The target is a thermonuclease family protein from Bacillaceae.

Target sequence: MIRDNNVRSVFVTRVIDGDTFAGNLYLLSNEIQFHDQRFRLYGVDTPEHGEAGYNEATEFLRKVIEEKVVFAHIAGKDSFGRWLVHVHTEHSERSINDNLLLRGLAVPYEG

Starting minibinder: NNIDIEEFVRQSIKNLSPEKAPELIEEIKSIFKFTLSPEEYKELVKFLSEVMKKHLKKVLKELQ

All structures and changes in binding described here come from prediction, not from measurement.

What does K20->Y do in the binder's second helix?

Result: Computed binding drops sharply. In the parent, K20 lies against target L28 and forms a salt bridge with target E31. Tyrosine cannot supply that positive charge, a plausible cause, though the mutant has no reliable docked structure to inspect.

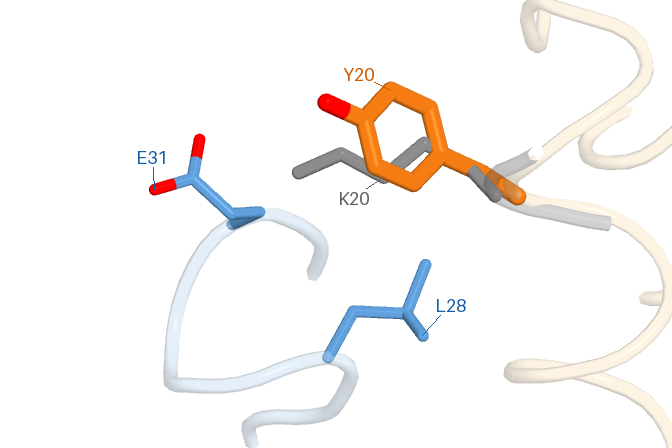
K20->Y beside target L28 and E31, with the old side chain in gray, the new in orange and target residues in blue. Each close-up shows one of several predicted models, with close polar atoms joined by dashes; the text goes by what most predictions agree on, which may be fewer bonds.

How does F8->H + L16->I fare, in the first helix and the following loop?

Result: The calculation strongly disfavors it. Binder F8 nestles among target L27, I32, Q33 and F34. Of these, histidine keeps only F34, while hydrogen bonding to the backbone of target H35. I16 retains target L28 and adds I32. A smaller, polar ring probably covers this greasy patch poorly, although the two mutations are not separated.

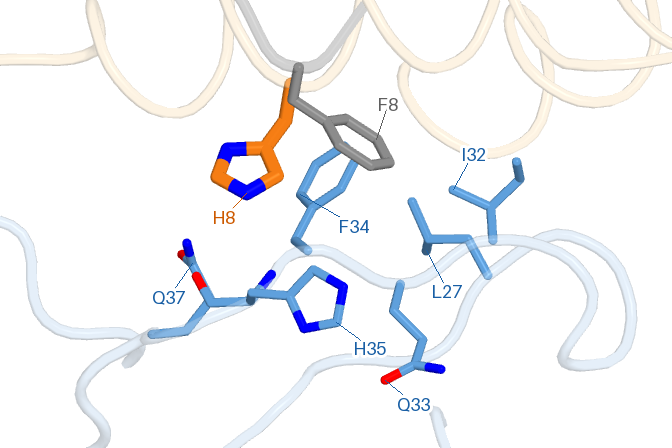
F8->H with target L27, I32, Q33, F34, H35 and Q37.

What about S30->R + I31->M, neighbors in the second helix?

Result: Computed binding hardly moves. Serine only grazes target N6 and R8, whereas arginine makes a salt bridge with target D4. Methionine keeps isoleucine's contact with target W83, gives up R8, reaches L25, L27 and I74, and hydrogen bonds to N6 through its backbone. Added contacts need not bring a predicted gain, and the parent stays.

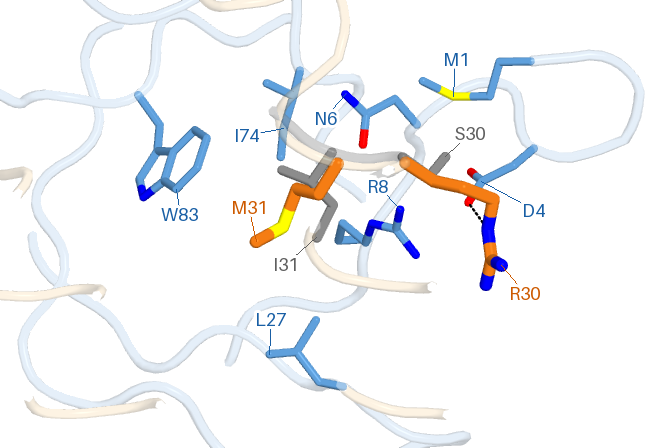
S30->R + I31->M near target D4, N6, R8, L27, I74 and W83.

Suppose the mutant is F8->I + I31->T?

Result: It is heavily disfavored by the calculation, which cannot place it with confidence. The binder gives up the ring that sits on target L27, I32 and F34, and puts a small polar residue where isoleucine meets target R8 and W83. Either could cost hydrophobic packing.

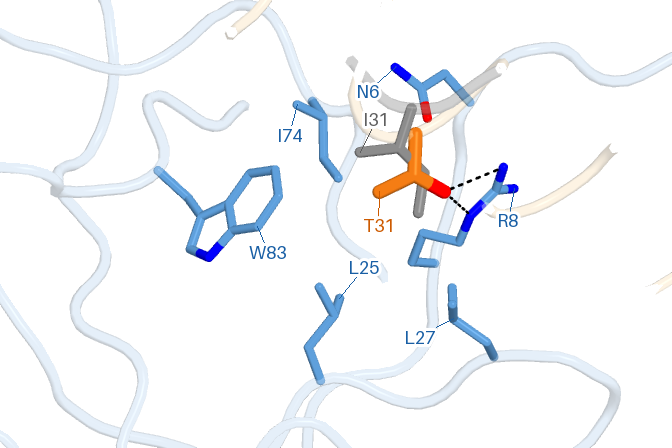
I31->T among target N6, R8, L25, L27, I74 and W83.

Where does D4->E + S12->N + E26->Y + I31->V lead?

Result: Computed binding goes far down. In the first helix, E4 preserves the packing on target F34 and hydrogen bond to Q37, and N12 settles on target I32, which serine only brushed. Position 26 stays off the target. V31 holds target W83 but loses R8, while binder L24 and F32 lose target L27 and K77, respectively. The shortening at 31 is a reasonable suspect, but it has company.

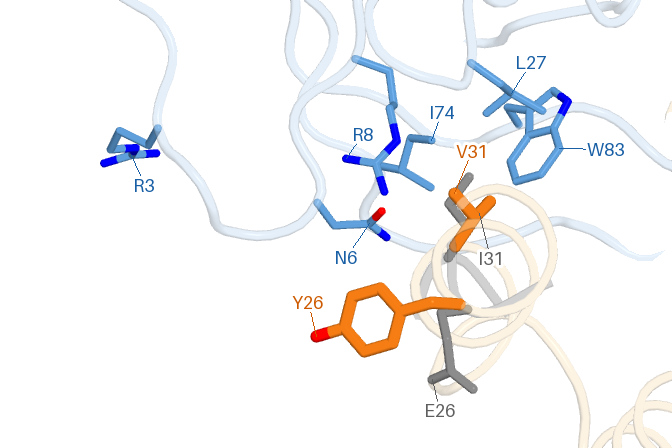
I31->V + E26->Y near target R3, N6, R8, L27, I74 and W83.

What follows from S30->V + F34->V in the second helix?

Result: The calculation favors this mutant, and it becomes the parent. V30 rests on target D4 and N6, where serine made only glancing contact. Binder F34 had no lasting contact, while V34 lightly touches target N6 and I74 to G76. Binder I31 gains target I74, and T35 gains K77 and W83, though E27 and F32 each lose some packing. Together, the compact valines may let the helix seat better against the target's strands.

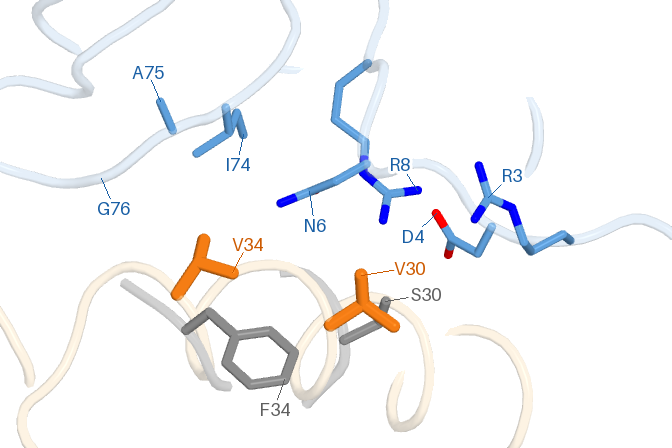
S30->V + F34->V facing target D4, N6, R8, I74, A75 and G76.

How does the new parent respond to L16->I + E27->V + I28->L + V30->H?

Result: Computed binding falls steeply, and no dependable complex emerges. Binder E27 had a salt bridge to target R8 and a hydrogen bond to the backbone of L28, and valine's side chain can make neither. Histidine also adds bulk by target D4 and N6. The swaps at 16 and 28, beside target L28 and L27, are chemically milder, but blame cannot be assigned.

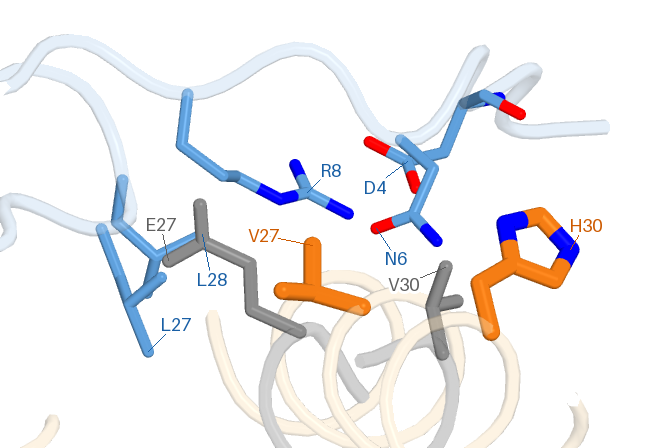
E27->V + V30->H with target D4, N6, R8, L27 and L28.

What happens with I28->V alone, in the second helix?

Result: Computed binding goes down. Isoleucine just grazes target L27, and valine loses even that. Farther away, binder D4 loses its hydrogen bond to target Q37. So faint a contact explains little, and I28 may instead help support the binder's own fold.

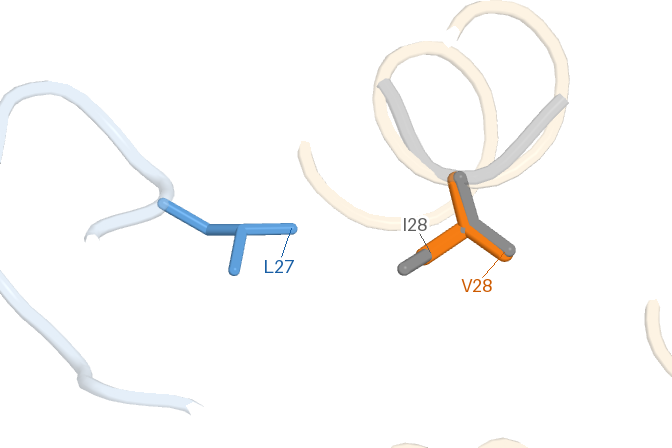
I28->V next to target L27.

What does the calculation make of F8->Y + V34->F?

Result: The pair is disfavored. Tyrosine hydrogen bonds to the backbone of target Q33 and keeps L27 and F34, but lets go of I32. Restoring phenylalanine at binder position 34 removes the light contact with target N6 and I74 to G76. Binder D4 and I31 lose contacts too. The new hydrogen bond apparently does not repay these losses.

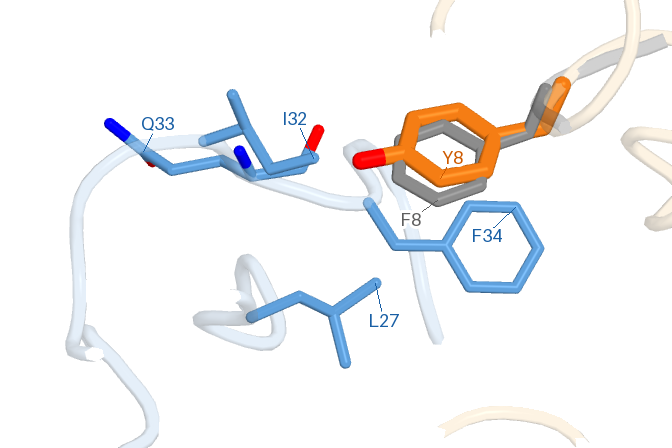
F8->Y with target L27, I32, Q33 and F34.

And D4->S, near the start of the binder's first helix?

Result: Computed binding is essentially unchanged, so D4 stays. Aspartate leans on target F34 and hydrogen bonds to Q37, while serine merely brushes F34. Since this mutation comes alone, those contacts seem to contribute little.

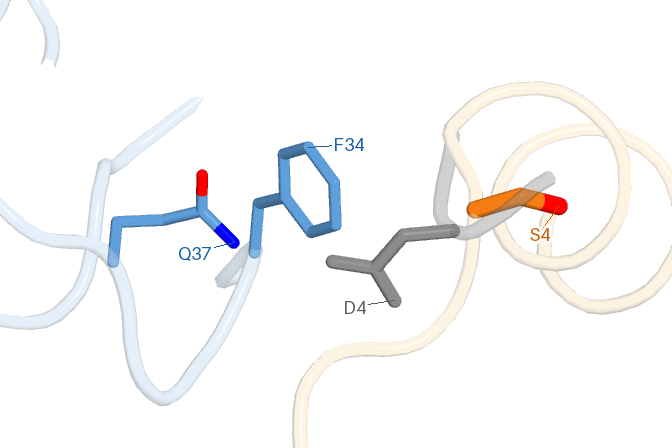
D4->S beside target F34 and Q37.

What is the effect of T35->A in the second helix?

Result: Computed binding goes up, and A35 is carried forward. Threonine touches target G76, K77 and W83. Alanine keeps K77 and W83, and neighboring binder V34 now rests on target A75 and G76. A smaller side chain probably lets the helix approach this strand more closely, and alanine also suits a helix better than threonine does.

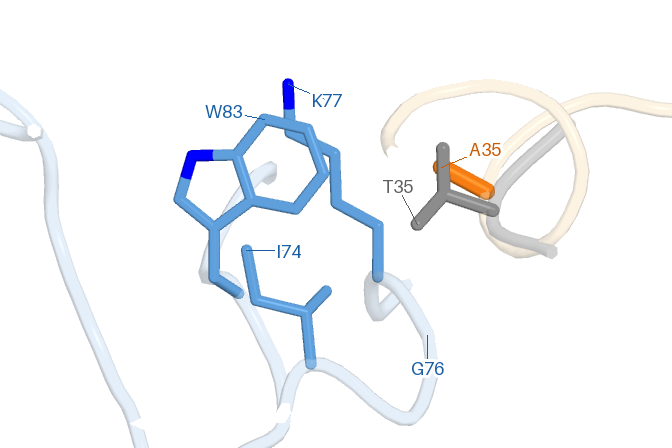
T35->A with target I74, G76, K77 and W83.

How does N15->T + V30->S compare with that parent?

Result: The calculation finds little difference, and the parent is kept. Loop position 15 stays clear of the target. S30 exchanges valine's packing on target D4 and N6 for a hydrogen bond to D4. Target G76 passes from binder V34 to A35, and binder I31 loses target I74. Valine at 30 thus looks dispensable in this setting.

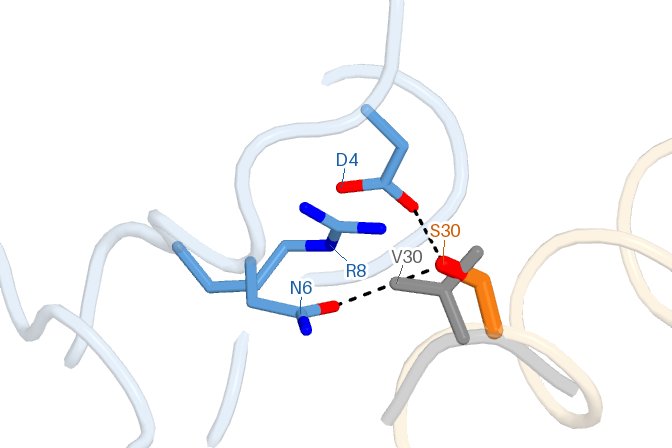
V30->S near target D4, N6 and R8.

What comes of I31->Q + V34->M?

Result: A large fall in computed binding. Glutamine hydrogen bonds to target R8 but abandons I74 and W83. Methionine only skims target A75, where valine covered I74 to G76. Binder V30 also leaves target D4 and N6. A new backbone hydrogen bond between binder A35 and target K77 seems a poor exchange for the lost nonpolar packing.

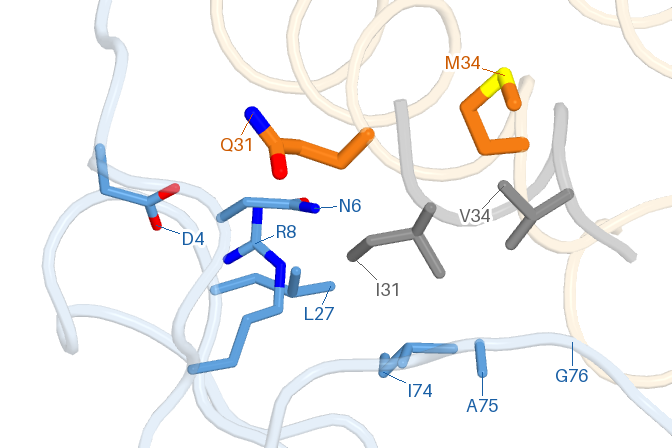
I31->Q + V34->M with target N6, R8, L27, I74, A75 and G76.

How about K20->A + E27->V + F32->H + V34->F, all in the second helix?

Result: The mutant is strongly disfavored by the calculation, and its placement is uncertain. It removes the charges that pair with target E31 and R8, makes the ring against target W83 more polar, and enlarges the residue facing target I74 to G76. Any of these could contribute.

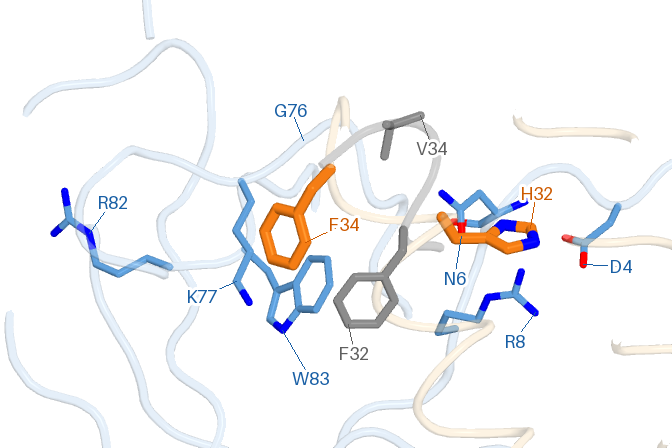
V34->F + F32->H laid onto the parent's pose, near target N6, R8, G76, K77 and W83.

What if the mutations are I5->Q + V30->A, one in each of the first two helices?

Result: Computed binding goes down by a wide margin. Binder I5 packs against target F34, which glutamine only brushes. Alanine swaps valine's packing on target D4 and N6 for a backbone hydrogen bond to N6, and binder A35 loses target W83, though some contacts appear elsewhere. Because serine is tolerated at 30, suspicion leans toward the polar residue at 5, without proof.

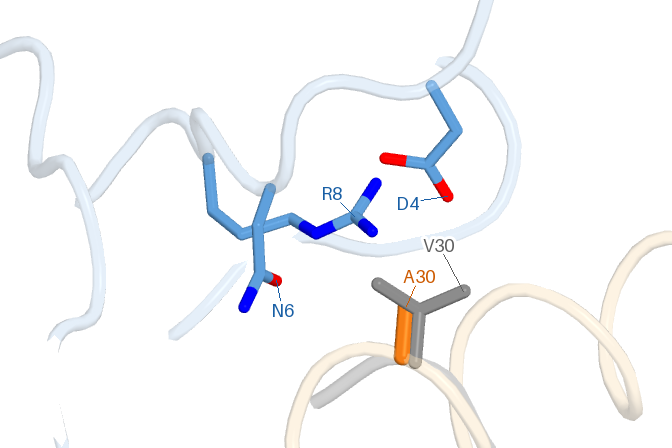
V30->A beside target D4, N6 and R8.

Where does D4->E + I5->V + P18->I + M52->Q leave the design?

Result: It is favored by the calculation and becomes the parent. E4 keeps target F34 and restores the hydrogen bond to Q37, which D4 lacks in the outgoing parent. V5 touches target F34 more lightly than isoleucine did. Positions 18, in the loop, and 52, in the third helix, remain off the interface. Binder S12 and L16 gain target I32, and K20 regains L28, while L24 loses I32 and E27 loses its salt bridge to R8. The binder may sit better along target L28 to I32, but no single mutation can take the credit.

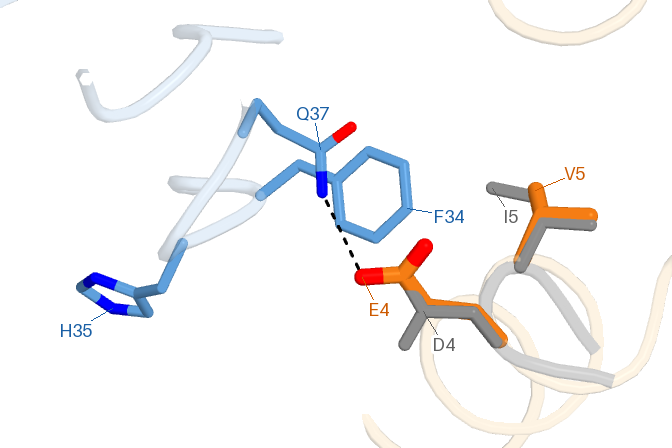
D4->E + I5->V with target F34, H35 and Q37.

What does E27->M + V30->F do in the second helix?

Result: Computed binding declines greatly, with no trustworthy docked structure. Even without its salt bridge, binder E27 lies on target L27 and hydrogen bonds to the backbone of L28, a bond that methionine's side chain is ill suited to make. Phenylalanine may also fit badly where valine meets target D4 and N6.

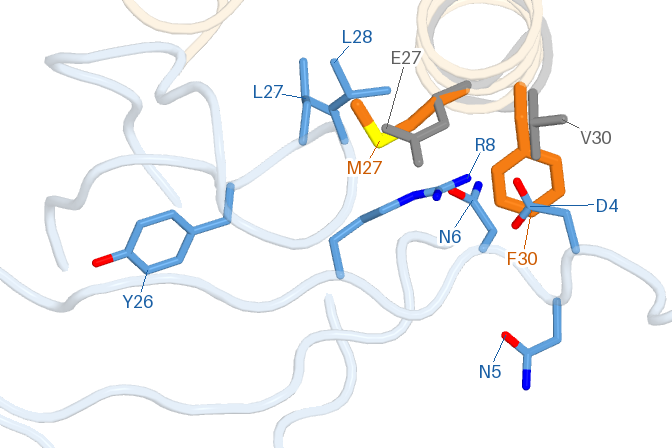
E27->M + V30->F laid onto the parent's pose, near target D4, N6, R8, L27 and L28.

The best design overall carries D4->E + I5->V + P18->I + S30->V + F34->V + T35->A + M52->Q. The calculation favors it greatly over the start and models its interface with confidence.

Final sequence: NNIEVEEFVRQSIKNLSIEKAPELIEEIKVIFKVALSPEEYKELVKFLSEVQKKHLKKVLKELQ

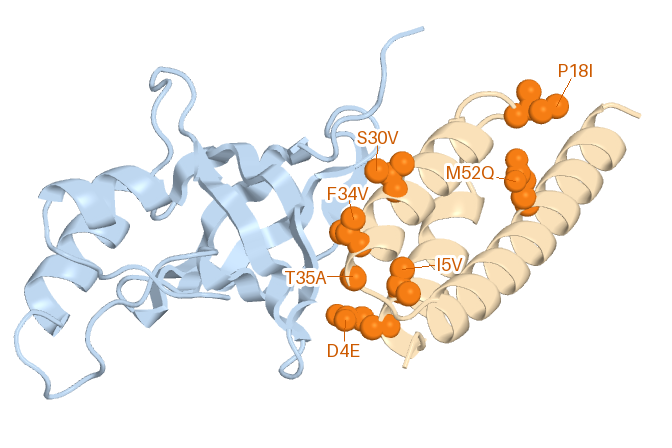
The whole final complex, with the target in pale blue, the binder in pale orange and side chains that differ from the start as orange spheres.

So what does this target want from a binder? The predictions favor hydrophobic cover for two patches. Binder F8, supported by L16 and L24, covers the one around target L27, L28, I32 and F34. Binder I31, with F32 alongside, covers the one around target I74 and W83. Methionine appears tolerable at 31, but mutants with shorter or polar residues there, or any replacement tried for F8, fare badly, always alongside other mutations.

Along target I74 to K77, the predictions favor small nonpolar side chains: alanine at binder position 35 and, less directly shown, valine at 34. Position 30 accepts valine, serine or arginine, while mutants with a ring there are disfavored. Isoleucine is preferred to valine at 28, and position 5 seems best left nonpolar.

Among polar contacts, the predictions favor keeping binder K20 opposite target E31, and E27 at the backbone of target L28. The hydrogen bond from binder position 4 to target Q37 looks optional. Above all, they argue against giving up hydrophobic packing for an extra hydrogen bond.